How an antibody reads a helix end on mannitol-1-phosphate 5-dehydrogenase

An arginine near the end of a helix is the landmark of this site. It carries a positive charge, and the antibody meets it with two acidic side chains from one heavy-chain loop. Around it lie small and polar residues, a histidine, and a second helix offering an aspartate and a leucine. The target is bacterial mannitol-1-phosphate 5-dehydrogenase, an enzyme that interconverts mannitol-1-phosphate and fructose-6-phosphate. The binder is an antibody Fv, a paired heavy and light variable domain.

Every structure and every change in binding described here is computed, not measured, so whether any of these designs really binds is unknown.

Target: MKALHFGAGNIGRGFIGKLLADAGITLTFADVNQVVLDALNARHSYQVHVVGENEQVETVSGVNAVSSIGDDVIDLIASVDLVTTAVGPVVLERIAPAVAKGLAKRKAQASIPR
Starting binder: VH: DVQLQESGPSLVKPSQTLSLTCSVTGDSITSRAWSWIRKFPGNRLEYMGFVLADGETDYNPSLKSRISITRDTSKNQYYLDLNSVTTEDTATYYCANVNGVYWGQGTLVTVSA VL: DIVLTQSPATLSVTPGNSVSLSCRASQSVFEILHWYQQKSHESPRLLIKYAFIRASGIPSRFSGSGSGTDFTLSINSVETEDFGMYFCQQSQRGSYTFGGGTKLEIK

Co-folded model of the target and the binder:
Amino acid sequence: MKALHFGAGNIGRGFIGKLLADAGITLTFADVNQVVLDALNARHSYQVHVVGENEQVETVSGVNAVSSIGDDVIDLIASVDLVTTAVGPVVLERIAPAVAKGLAKRKAQASIPR
Amino acid sequence: DVQLQESGPSLVKPSQTLSLTCSVTGDSITSRAWSWIRKFPGNRLEYMGFVLADGETDYNPSLKSRISITRDTSKNQYYLDLNSVTTEDTATYYCANVNGVYWGQGTLVTVSA
Amino acid sequence: DIVLTQSPATLSVTPGNSVSLSCRASQSVFEILHWYQQKSHESPRLLIKYAFIRASGIPSRFSGSGSGTDFTLSINSVETEDFGMYFCQQSQRGSYTFGGGTKLEIK
């Protein structure tokens, strides 16, 4: 199962990313910040502090990241099983055209006989 | 618009340090992660290592005792230093961003006595 | 280190026919596998990233598939400019590694 998550900030990686990874879901982040994209894509892993009785550091592995603008994110929206966001309304309006294009691509793919 | 160009010596003697420069134009060196890759005779590619935007490095373990990747942000350049070279280090050296979108043209470095 | 084994080593094809190139990883790289083309005297050119995403400017006749350990690059209706070397690369864990390459040549 594959997911695309918009927003590679602390909430996206720490809360949603950990939940999806624990469920065995292959996770791709989308963000506009190239420094964050390069850091995630250099190692395809990051660390999360798990708050509880004993504070622990856990590693989330097998992740990647793409720019939230451009064709990559459209192709991913067309192919993933889940799309999630941790972004505000202004960013949601900016990504909406890509989401619409990806959904249109999914519809075209579904109309192919199989 | 981002362009990379390798420069440095084409001939290095064994036991010396191979030093190469990658000059970056069209983007700030601090906005991306940058890497070095080499191609041996016989078309074998080897990833050598990278430097992140914050200056953190990661090196191929087979080279870790000999390799250093550094930057000069005022010149918008990053560098490869490979110590104690042998004839087995003869290769074409490329600089590239970590994602492999932008590459230099490559520079052949021959290690020979 | 993760070893990437490409097959075949050489693939001869008549222009207009379609081909598939294989890359097998010694352990799972998830979908964090990329494909490059390199022609003589040129730098590598990124074709496919993350198993199936075409890089910017890459013709739609190139496509990628696979996950885990088994990956395929497909070229529909090969054109004369497609001949050259093809490499897979993983960036999932440890030192990044390349496959040994597949030479695509005119039959």
């Amino acid at each position: 199962m594959k997911a695309l998550h918009f927003g590679a900030g602390n909430i996206g990686r720490g809360f949603i990313g950990k939940l999806l990874a624990d469920a065995g879901i292959t996770l791709t982040f989308a963000d506009v910040n190239q420094v964050v994209l390069d850091a995630l894509n250099a190692r395809h892993s990051y660390q999360v502090h798990v708050v509880g009785e004993n504070e622990q550091v856990e590693t989330v592995s097998g992740v990647n990241a793409v720019s939230s603008i451009g064709d990559d994110v459209i192709d991913l929206i067309a192919s993933v099983d889940l799309v999630t966001t941790a972004v505000g309304p202004v960013v949601l309006e900016r990504i909406a055209p890509a989401v619409a294009k990806g959904l249109a691509k999914r519809k075209a793919q579904a109309s192919i006989p199989r | 618009d981002v362009q990379l160009q390798e420069s440095g010596p084409s001939l290095v003697k064994p036991s010396q340090t191979l030093s190469l420069t990658c000059s970056v134009t069209g983007d700030s060196i601090t906005s991306r992660a940058w890497s070095w890759i080499r191609k041996f005779p016989g078309n074998r590619l080897e990833y050598m290592g990278f430097v992140l935007a914050d200056g953190e490095t990661d090196y191929n373990p087979s080279l870790k005792s000999r390799i250093s990747i550094t930057r000069d942000t005022s010149k918008n350049q990053y560098y490869l230093d490979l110590n104690s070279v042998t004839t087995e280090d003869t290769a074409t050296y490329y600089c590239a961003n970590v994602n492999g979108v932008y590459w230099g043209q490559g520079t052949l470095v021959t290690v020979s006595a | 280190d993760i070893v990437l084994t490409q097959s075949p080593a050489t693939l001869s094809v008549t222009p207009g026919n379609s081909v598939s190139l294989s890359c097998r990883a010694s352990q799972s790289v998830f979908e964090i596998l990329h494909w490059y083309q390199q022609k003589s005297h040129e730098s590598p050119r990124l074709l496919i990233k993350y198993a199936f995403i075409r890089a910017s400017g890459i013709p739609s006749r190139f496509s990628g598939s696979g996950s885990g350990t088994d990956f395929t690059l497909s070229i529909n209706s090969v054109e004369t400019e497609d001949f050259g070397m093809y490499f897979c690369q993983q960036s999932q864990r440890g030192s990044y590694t390349f496959g040994g390459g597949t030479k695509l040549e005119i039959k």

Binder residues carry the prefix H: or L: for their chain, and target residues carry none. Numbering runs sequentially along each chain. The arginine is R43, and in the starting model H:E56 and H:D58 both form salt bridges with it. H:A33 and H:N99 hydrogen-bond to D38, while H:F50 packs against A42. On the light chain, L:E31 pairs with K2 and L:K49 with D72. L:Y50 and L:Y96 reach N41, L:S91 bonds to H44, and L:F52 and L:I53 cover L76. Each candidate below changes one or two residues of the template, meaning the best design so far.

The first candidate combines L:K49L and L:Y50W, and its predicted effect on target engagement is a reduction relative to the template, which stays as it was. In the template, L:K49 forms a salt bridge with D72, and L:Y50 hydrogen-bonds to N41 while packing on H44 and N64. The model does not place the mutated complex reliably, so the new contacts cannot be read. Leucine cannot replace lysine's charge opposite D72, which may contribute, but the two mutations are not separated.

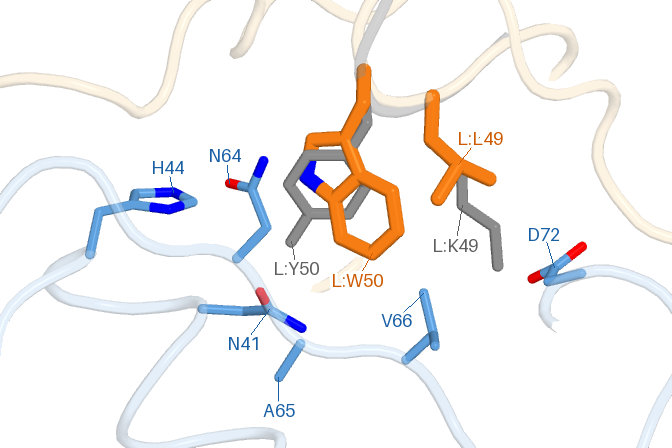
Close-up of L:K49L and L:Y50W, with the old side chains in gray, the new ones in orange and target residues N41, H44, N64, A65, V66 and D72 in blue. In every panel, a dashed line is a polar contact in that particular model; some don't hold up in repeat predictions, and the text doesn't count them.

The next candidate carries H:V98L, in the third heavy-chain loop. Following this mutation, the complex with the target is predicted to be more stable, and H:L98 joins the template. Valine only grazes A42, whereas leucine packs on both D38 and A42. The neighboring H:N99 loses its hydrogen bond to D38. The likely reason for the gain is that a larger nonpolar side chain covers more of this surface, enough to outweigh the lost bond.

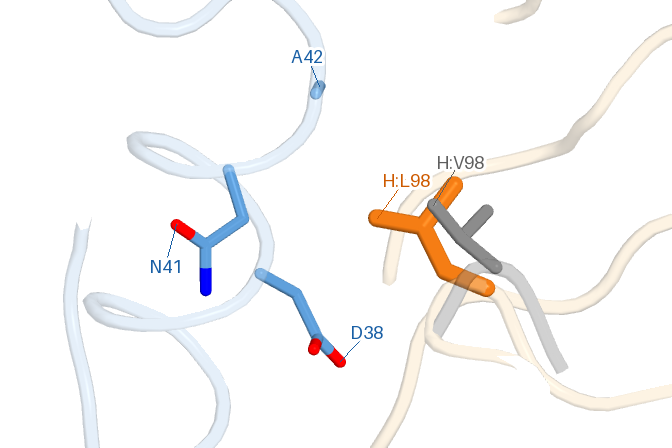
Close-up of H:V98L beside target residues D38, N41 and A42.

H:A33Q and H:A53V come next, in the first and second heavy-chain loops. Introduced together, they are a large setback for predicted binding, and the template is unchanged. H:A33 packs on D38 and hydrogen-bonds to it through its backbone, and H:A53 packs on V35. With both replaced, the model finds no dependable placement for the binder. Both new side chains are bulkier than alanine, so crowding is a plausible cause, though the pair cannot say which one matters more.

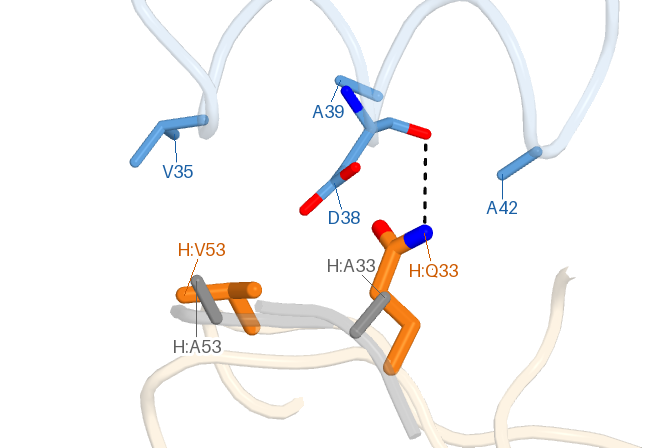
Close-up of H:A33Q and H:A53V beside target residues V35, D38, A39 and A42.

The next candidate has L:F30Y, in the first light-chain loop. In the presence of this mutation, predicted binding appears unaffected, and phenylalanine stays. L:F30 packs on G62, while the tyrosine makes no lasting contact with the target. Losing that contact costs nothing visible in the prediction, which suggests that it contributes little here.

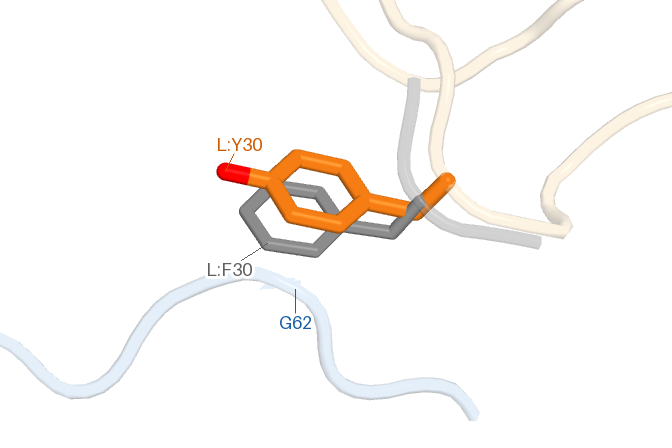
Close-up of L:F30Y beside target residue G62.

L:S91T and L:R93N fall in the third light-chain loop. Their computed effect on target engagement is an improvement relative to the template, and both are carried forward. The contacts do not obviously explain it. L:S91 had hydrogen bonds to H44, but L:T91 only brushes N41, A42 and H44. L:R93 touched nothing steadily, and L:N93 lightly meets A42 and R43. Bonds from L:Y50 and L:Y96 to N41 also disappear. Removing a positive charge from the neighborhood of R43 may help, but that is only an inference.

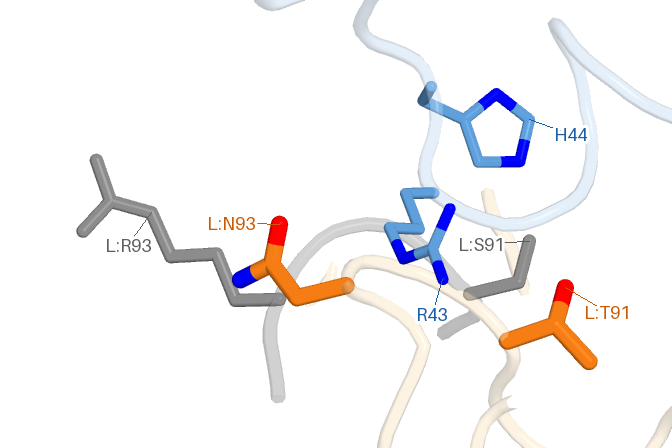
Close-up of L:S91T and L:R93N beside target residues R43 and H44.

H:T57Y and L:I32S are tried together. Following these mutations, the complex is predicted to be about equally stable, so neither is kept. H:T57 barely meets R43, and H:Y57 hydrogen-bonds to it through its backbone. L:I32 packs on H44, while L:S32 hydrogen-bonds to it instead. L:Y50 also regains its bond to N41. The small polar serine appears to trade nonpolar packing for a polar contact, with no net gain for the pair.

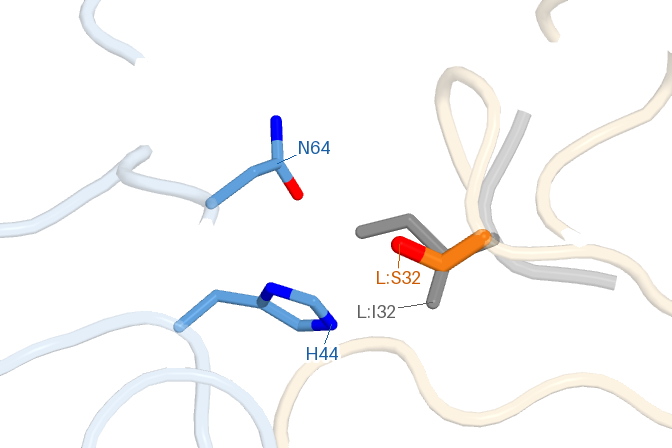
Close-up of L:I32S beside target residues H44 and N64.

Next is L:I53L, in the second light-chain loop. Introduced into this binder, it is a predicted improvement for binding, and it enters the template. Isoleucine only grazes D72 in the current model, while leucine packs on L76. L:Y50 recovers its hydrogen bond to N41, and the backbones of L:G94 and A42 now bond. Leucine against leucine is a natural nonpolar match, which probably accounts for part of the gain.

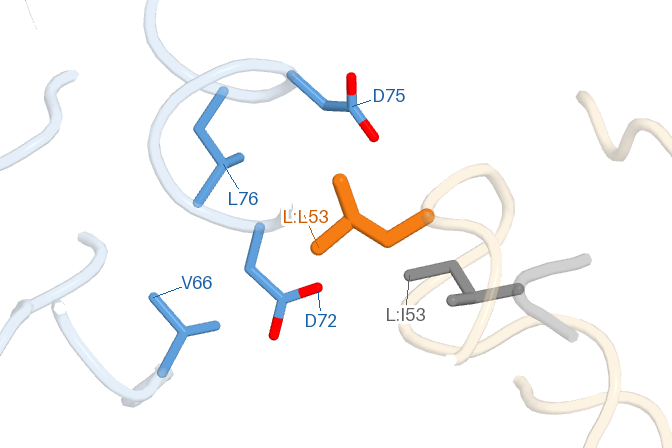
Close-up of L:I53L beside target residues V66, D72, D75 and L76.

L:F30Y returns on the updated template. In its presence, predicted binding again appears unaffected, and the phenylalanine remains. This time L:F30 starts without a steady contact, and the tyrosine packs on G62, joined there by L:I32. The backbone bond between L:G94 and A42 is lost. These gains and losses may offset one another.

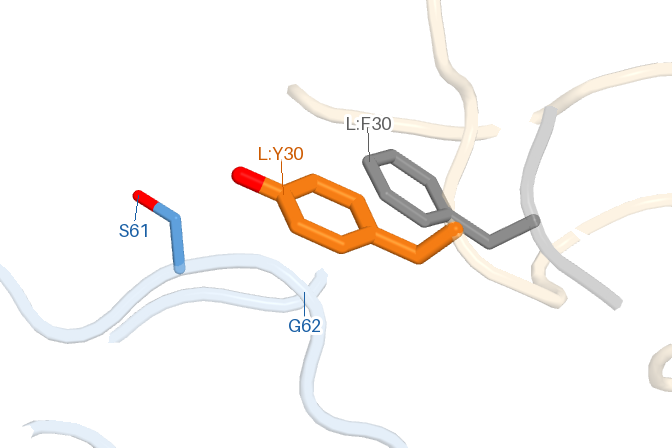
Close-up of L:F30Y beside target residues S61 and G62.

The same L:F30Y is then paired with L:Q92L. The modelled effect on target engagement is comparable to the template, and neither change is carried forward. L:Y30 packs on G62 as before. L:Q92 barely meets H44, and L:L92 makes equally light contacts with R43, H44 and G62. Swapping a polar side chain for a nonpolar one seems to matter little where contact is this slight.

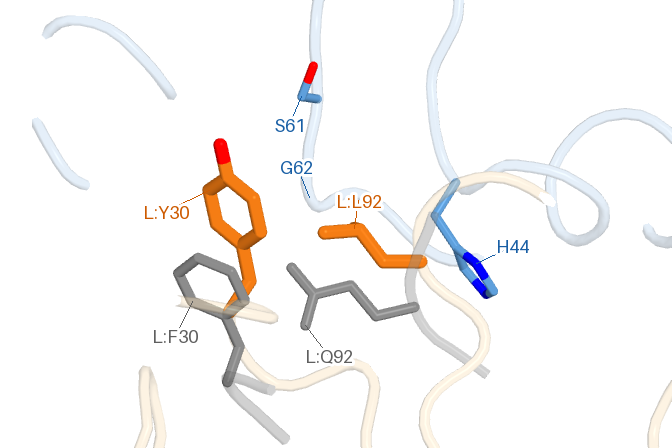
Close-up of L:F30Y and L:Q92L beside target residues H44, S61 and G62.

L:V29I changes a residue next to that loop position. Following this mutation, the complex is predicted to be about equally stable, and valine stays. Neither side chain makes a steady contact with the target. The backbone bond between L:G94 and A42 disappears, but without a visible penalty. One extra carbon on a nonpolar side chain away from the interface would be expected to do little.

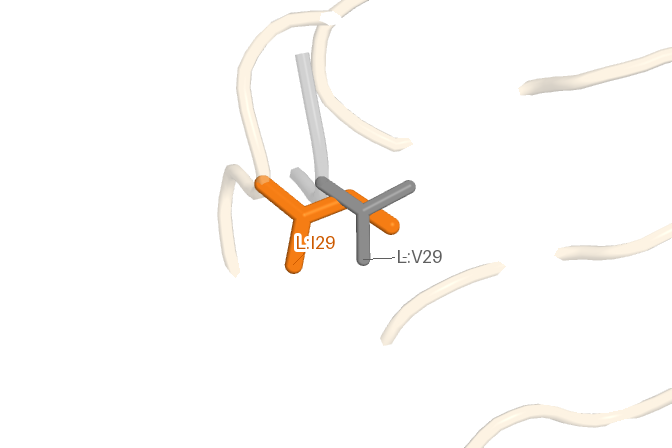
Close-up of L:V29I, where no target residue is close enough to be drawn.

The next candidate joins L:Y50H to L:L53K. Introduced into this binder, the pair is a large predicted setback, and the template holds. L:Y50 gives up its hydrogen bond to N41, and histidine only touches H44 and N64 lightly. L:K53 loses the packing on L76. Farther away, H:R32 no longer packs on Q34, and L:K49 loses its salt bridge with D72. A charged lysine is a poor substitute for leucine beside L76, though the shares of the two mutations remain unknown.

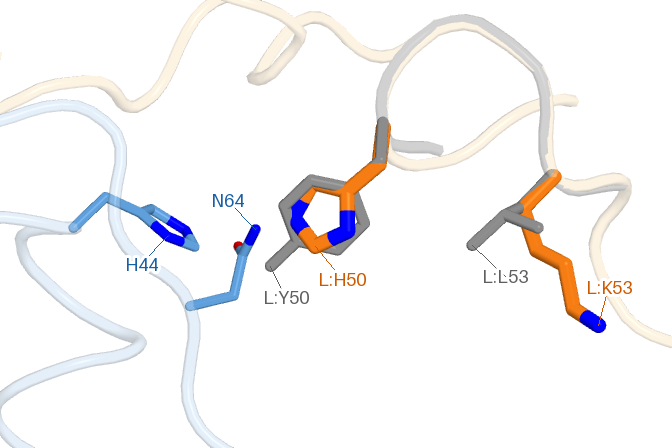
Close-up of L:Y50H and L:L53K beside target residues H44 and N64, with the old binder laid onto the new pose.

L:Y50T and L:Y96R are tested together. In their presence, predicted binding appears unaffected, and both tyrosines stay. L:T50 keeps only the packing on N64. L:R96 hydrogen-bonds through its side chain to the backbone of A42, but no longer to that of N41. H:L98 gains packing on N41 and L:F30 on G62, while backbone bonds from L:N93 to R43 and from L:G94 to A42 vanish. Threonine is too small to cover what tyrosine does, so the contacts gained elsewhere may compensate.

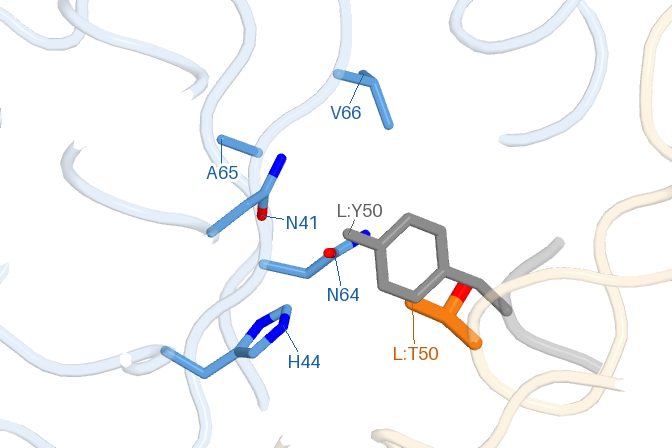
Close-up of L:Y50T beside target residues N41, H44, N64, A65 and V66.

L:I32R and L:N93E form the next candidate. Their computed effect on target engagement is comparable to the template, and neither is kept. L:I32 packs on H44. L:R32 packs on H44 and G62, and its side chain bonds to N64 and the backbone of G62. Against that, L:E93 loses a backbone bond to R43, L:E31 exchanges its salt bridge with K2 for a bond to N64, and L:Y96 no longer packs on A42. Arginine's long polar side chain seems able to find partners here, but the interface around it pays for them.

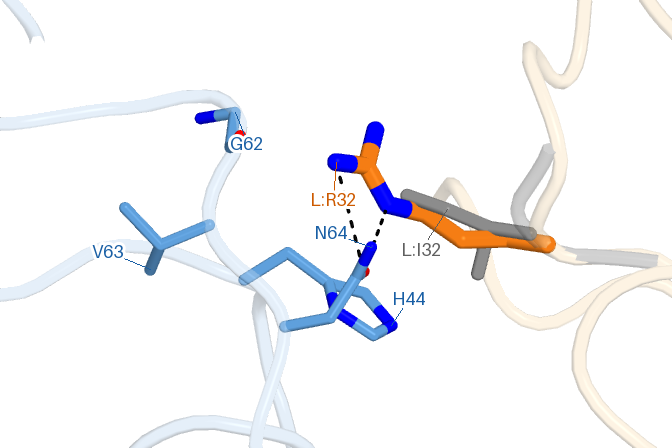
Close-up of L:I32R beside target residues H44, G62, V63 and N64.

H:N99G and L:Y96K come as a pair. Following them, the complex with the target is predicted to be more stable, and both enter the template. H:N99 barely meets Q34, and glycine makes no steady contact. L:Y96 packs on A42 and bonds to the backbone of N41 and A42, while L:K96 keeps only the bond to A42's backbone. Elsewhere, L:F30 and L:I32 pack on G62 and L:Y50 on V66, though L:N93 and L:G94 lose their backbone bonds. The added nonpolar packing may help, but the credit cannot be divided.

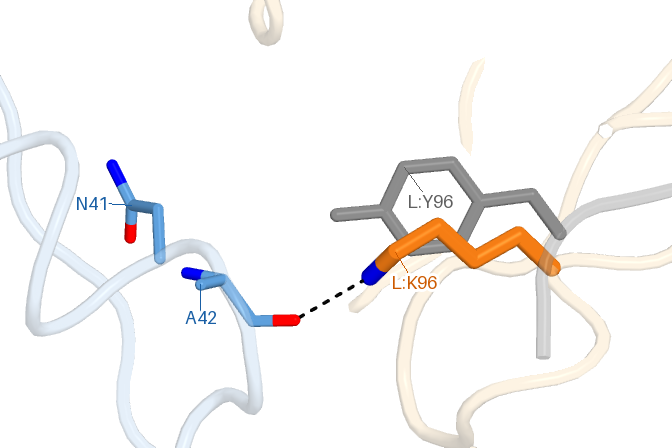
Close-up of L:Y96K beside target residues N41 and A42.

Next come H:L98G and L:Y50N. Introduced together, they are a predicted setback for binding, and the template stands. H:L98 packs on D38, N41 and A42, and glycine, with no side chain to offer, loses all of it. L:N50 keeps only the packing on N64. H:L52 gains a contact with A39. Both positions trade a large side chain for a smaller one, so lost coverage is the likely reason.

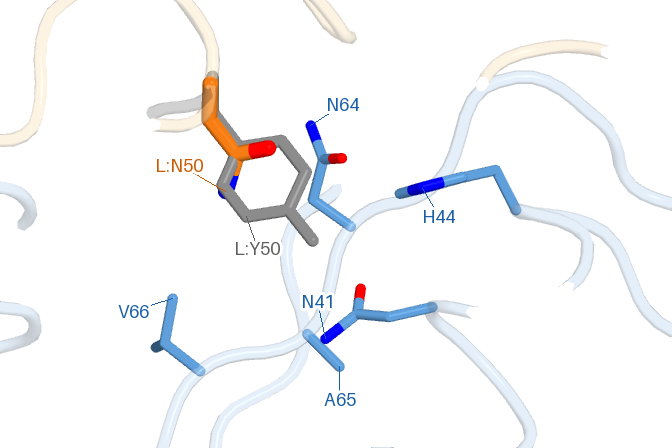
Close-up of L:Y50N beside target residues N41, H44, N64, A65 and V66.

H:R32W and H:L98K follow. In the presence of both, predicted binding appears strongly diminished, and neither is adopted. H:W32 still packs on Q34, as arginine did. H:K98 loses leucine's packing and instead bonds through its side chain to the backbone of N41, while H:L52 packs on A42. A charged side chain is probably a poor replacement for nonpolar coverage here, though tryptophan's part is not isolated.

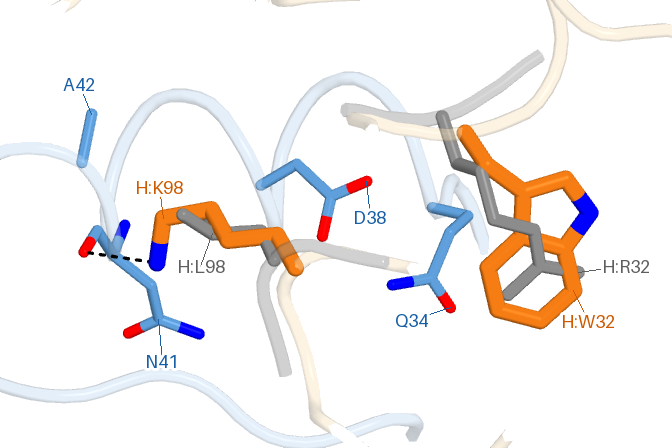
Close-up of H:R32W and H:L98K beside target residues Q34, D38, N41 and A42.

H:S31G accompanies another L:F30Y. The predicted effect on target engagement is comparable to the template, which is kept. H:S31 and H:G31 touch Q34 and V35 equally lightly, and phenylalanine and tyrosine both pack on G62. With the contacts so alike, an unchanged result is unsurprising.

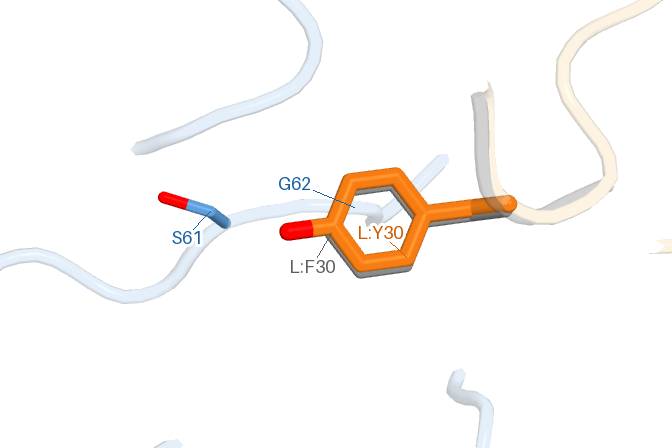
Close-up of L:F30Y beside target residues S61 and G62.

The best design overall is therefore the one carrying H:V98L, H:N99G, L:I53L, L:S91T, L:R93N and L:Y96K. It is predicted to bind far better than the starting antibody.

Final binder: VH: DVQLQESGPSLVKPSQTLSLTCSVTGDSITSRAWSWIRKFPGNRLEYMGFVLADGETDYNPSLKSRISITRDTSKNQYYLDLNSVTTEDTATYYCANLGGVYWGQGTLVTVSA VL: DIVLTQSPATLSVTPGNSVSLSCRASQSVFEILHWYQQKSHESPRLLIKYAFLRASGIPSRFSGSGSGTDFTLSINSVETEDFGMYFCQQTQNGSKTFGGGTKLEIK

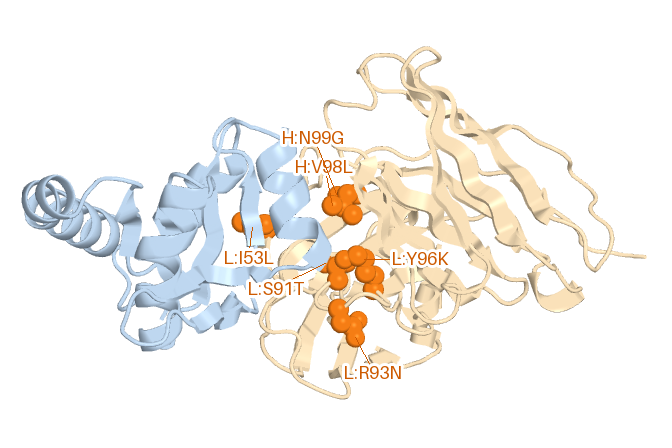
The whole final complex, with the target in pale blue, the binder in pale orange and the side chains that differ from the start as orange spheres.

The predictions favor a binder that answers this target's charges and covers its small nonpolar patches. The modelled interface keeps acids at H:56 and H:58 for R43, an acid at L:31 for K2, and a lysine at L:49 for D72. Position H:98 wants a mid-sized nonpolar side chain over D38, N41 and A42: leucine outdoes valine on its own, while glycine and lysine both fare worse in pairs. L:53 favors leucine against L76, and lysine there belongs to a candidate that falls far behind. Small residues at H:33 and H:53 look safest, though those positions were only changed together. Tyrosine at L:50 reaches N41, H44, N64 and V66, and no replacement improves on it, although threonine holds level alongside L:Y96R. L:96 accepts a long, positively charged side chain that can reach the backbone of A42, and L:30 tolerates either phenylalanine or tyrosine. What the predictions warn against is leaving the patch around A42 uncovered, or placing a lysine where L76 or A42 calls for a nonpolar partner.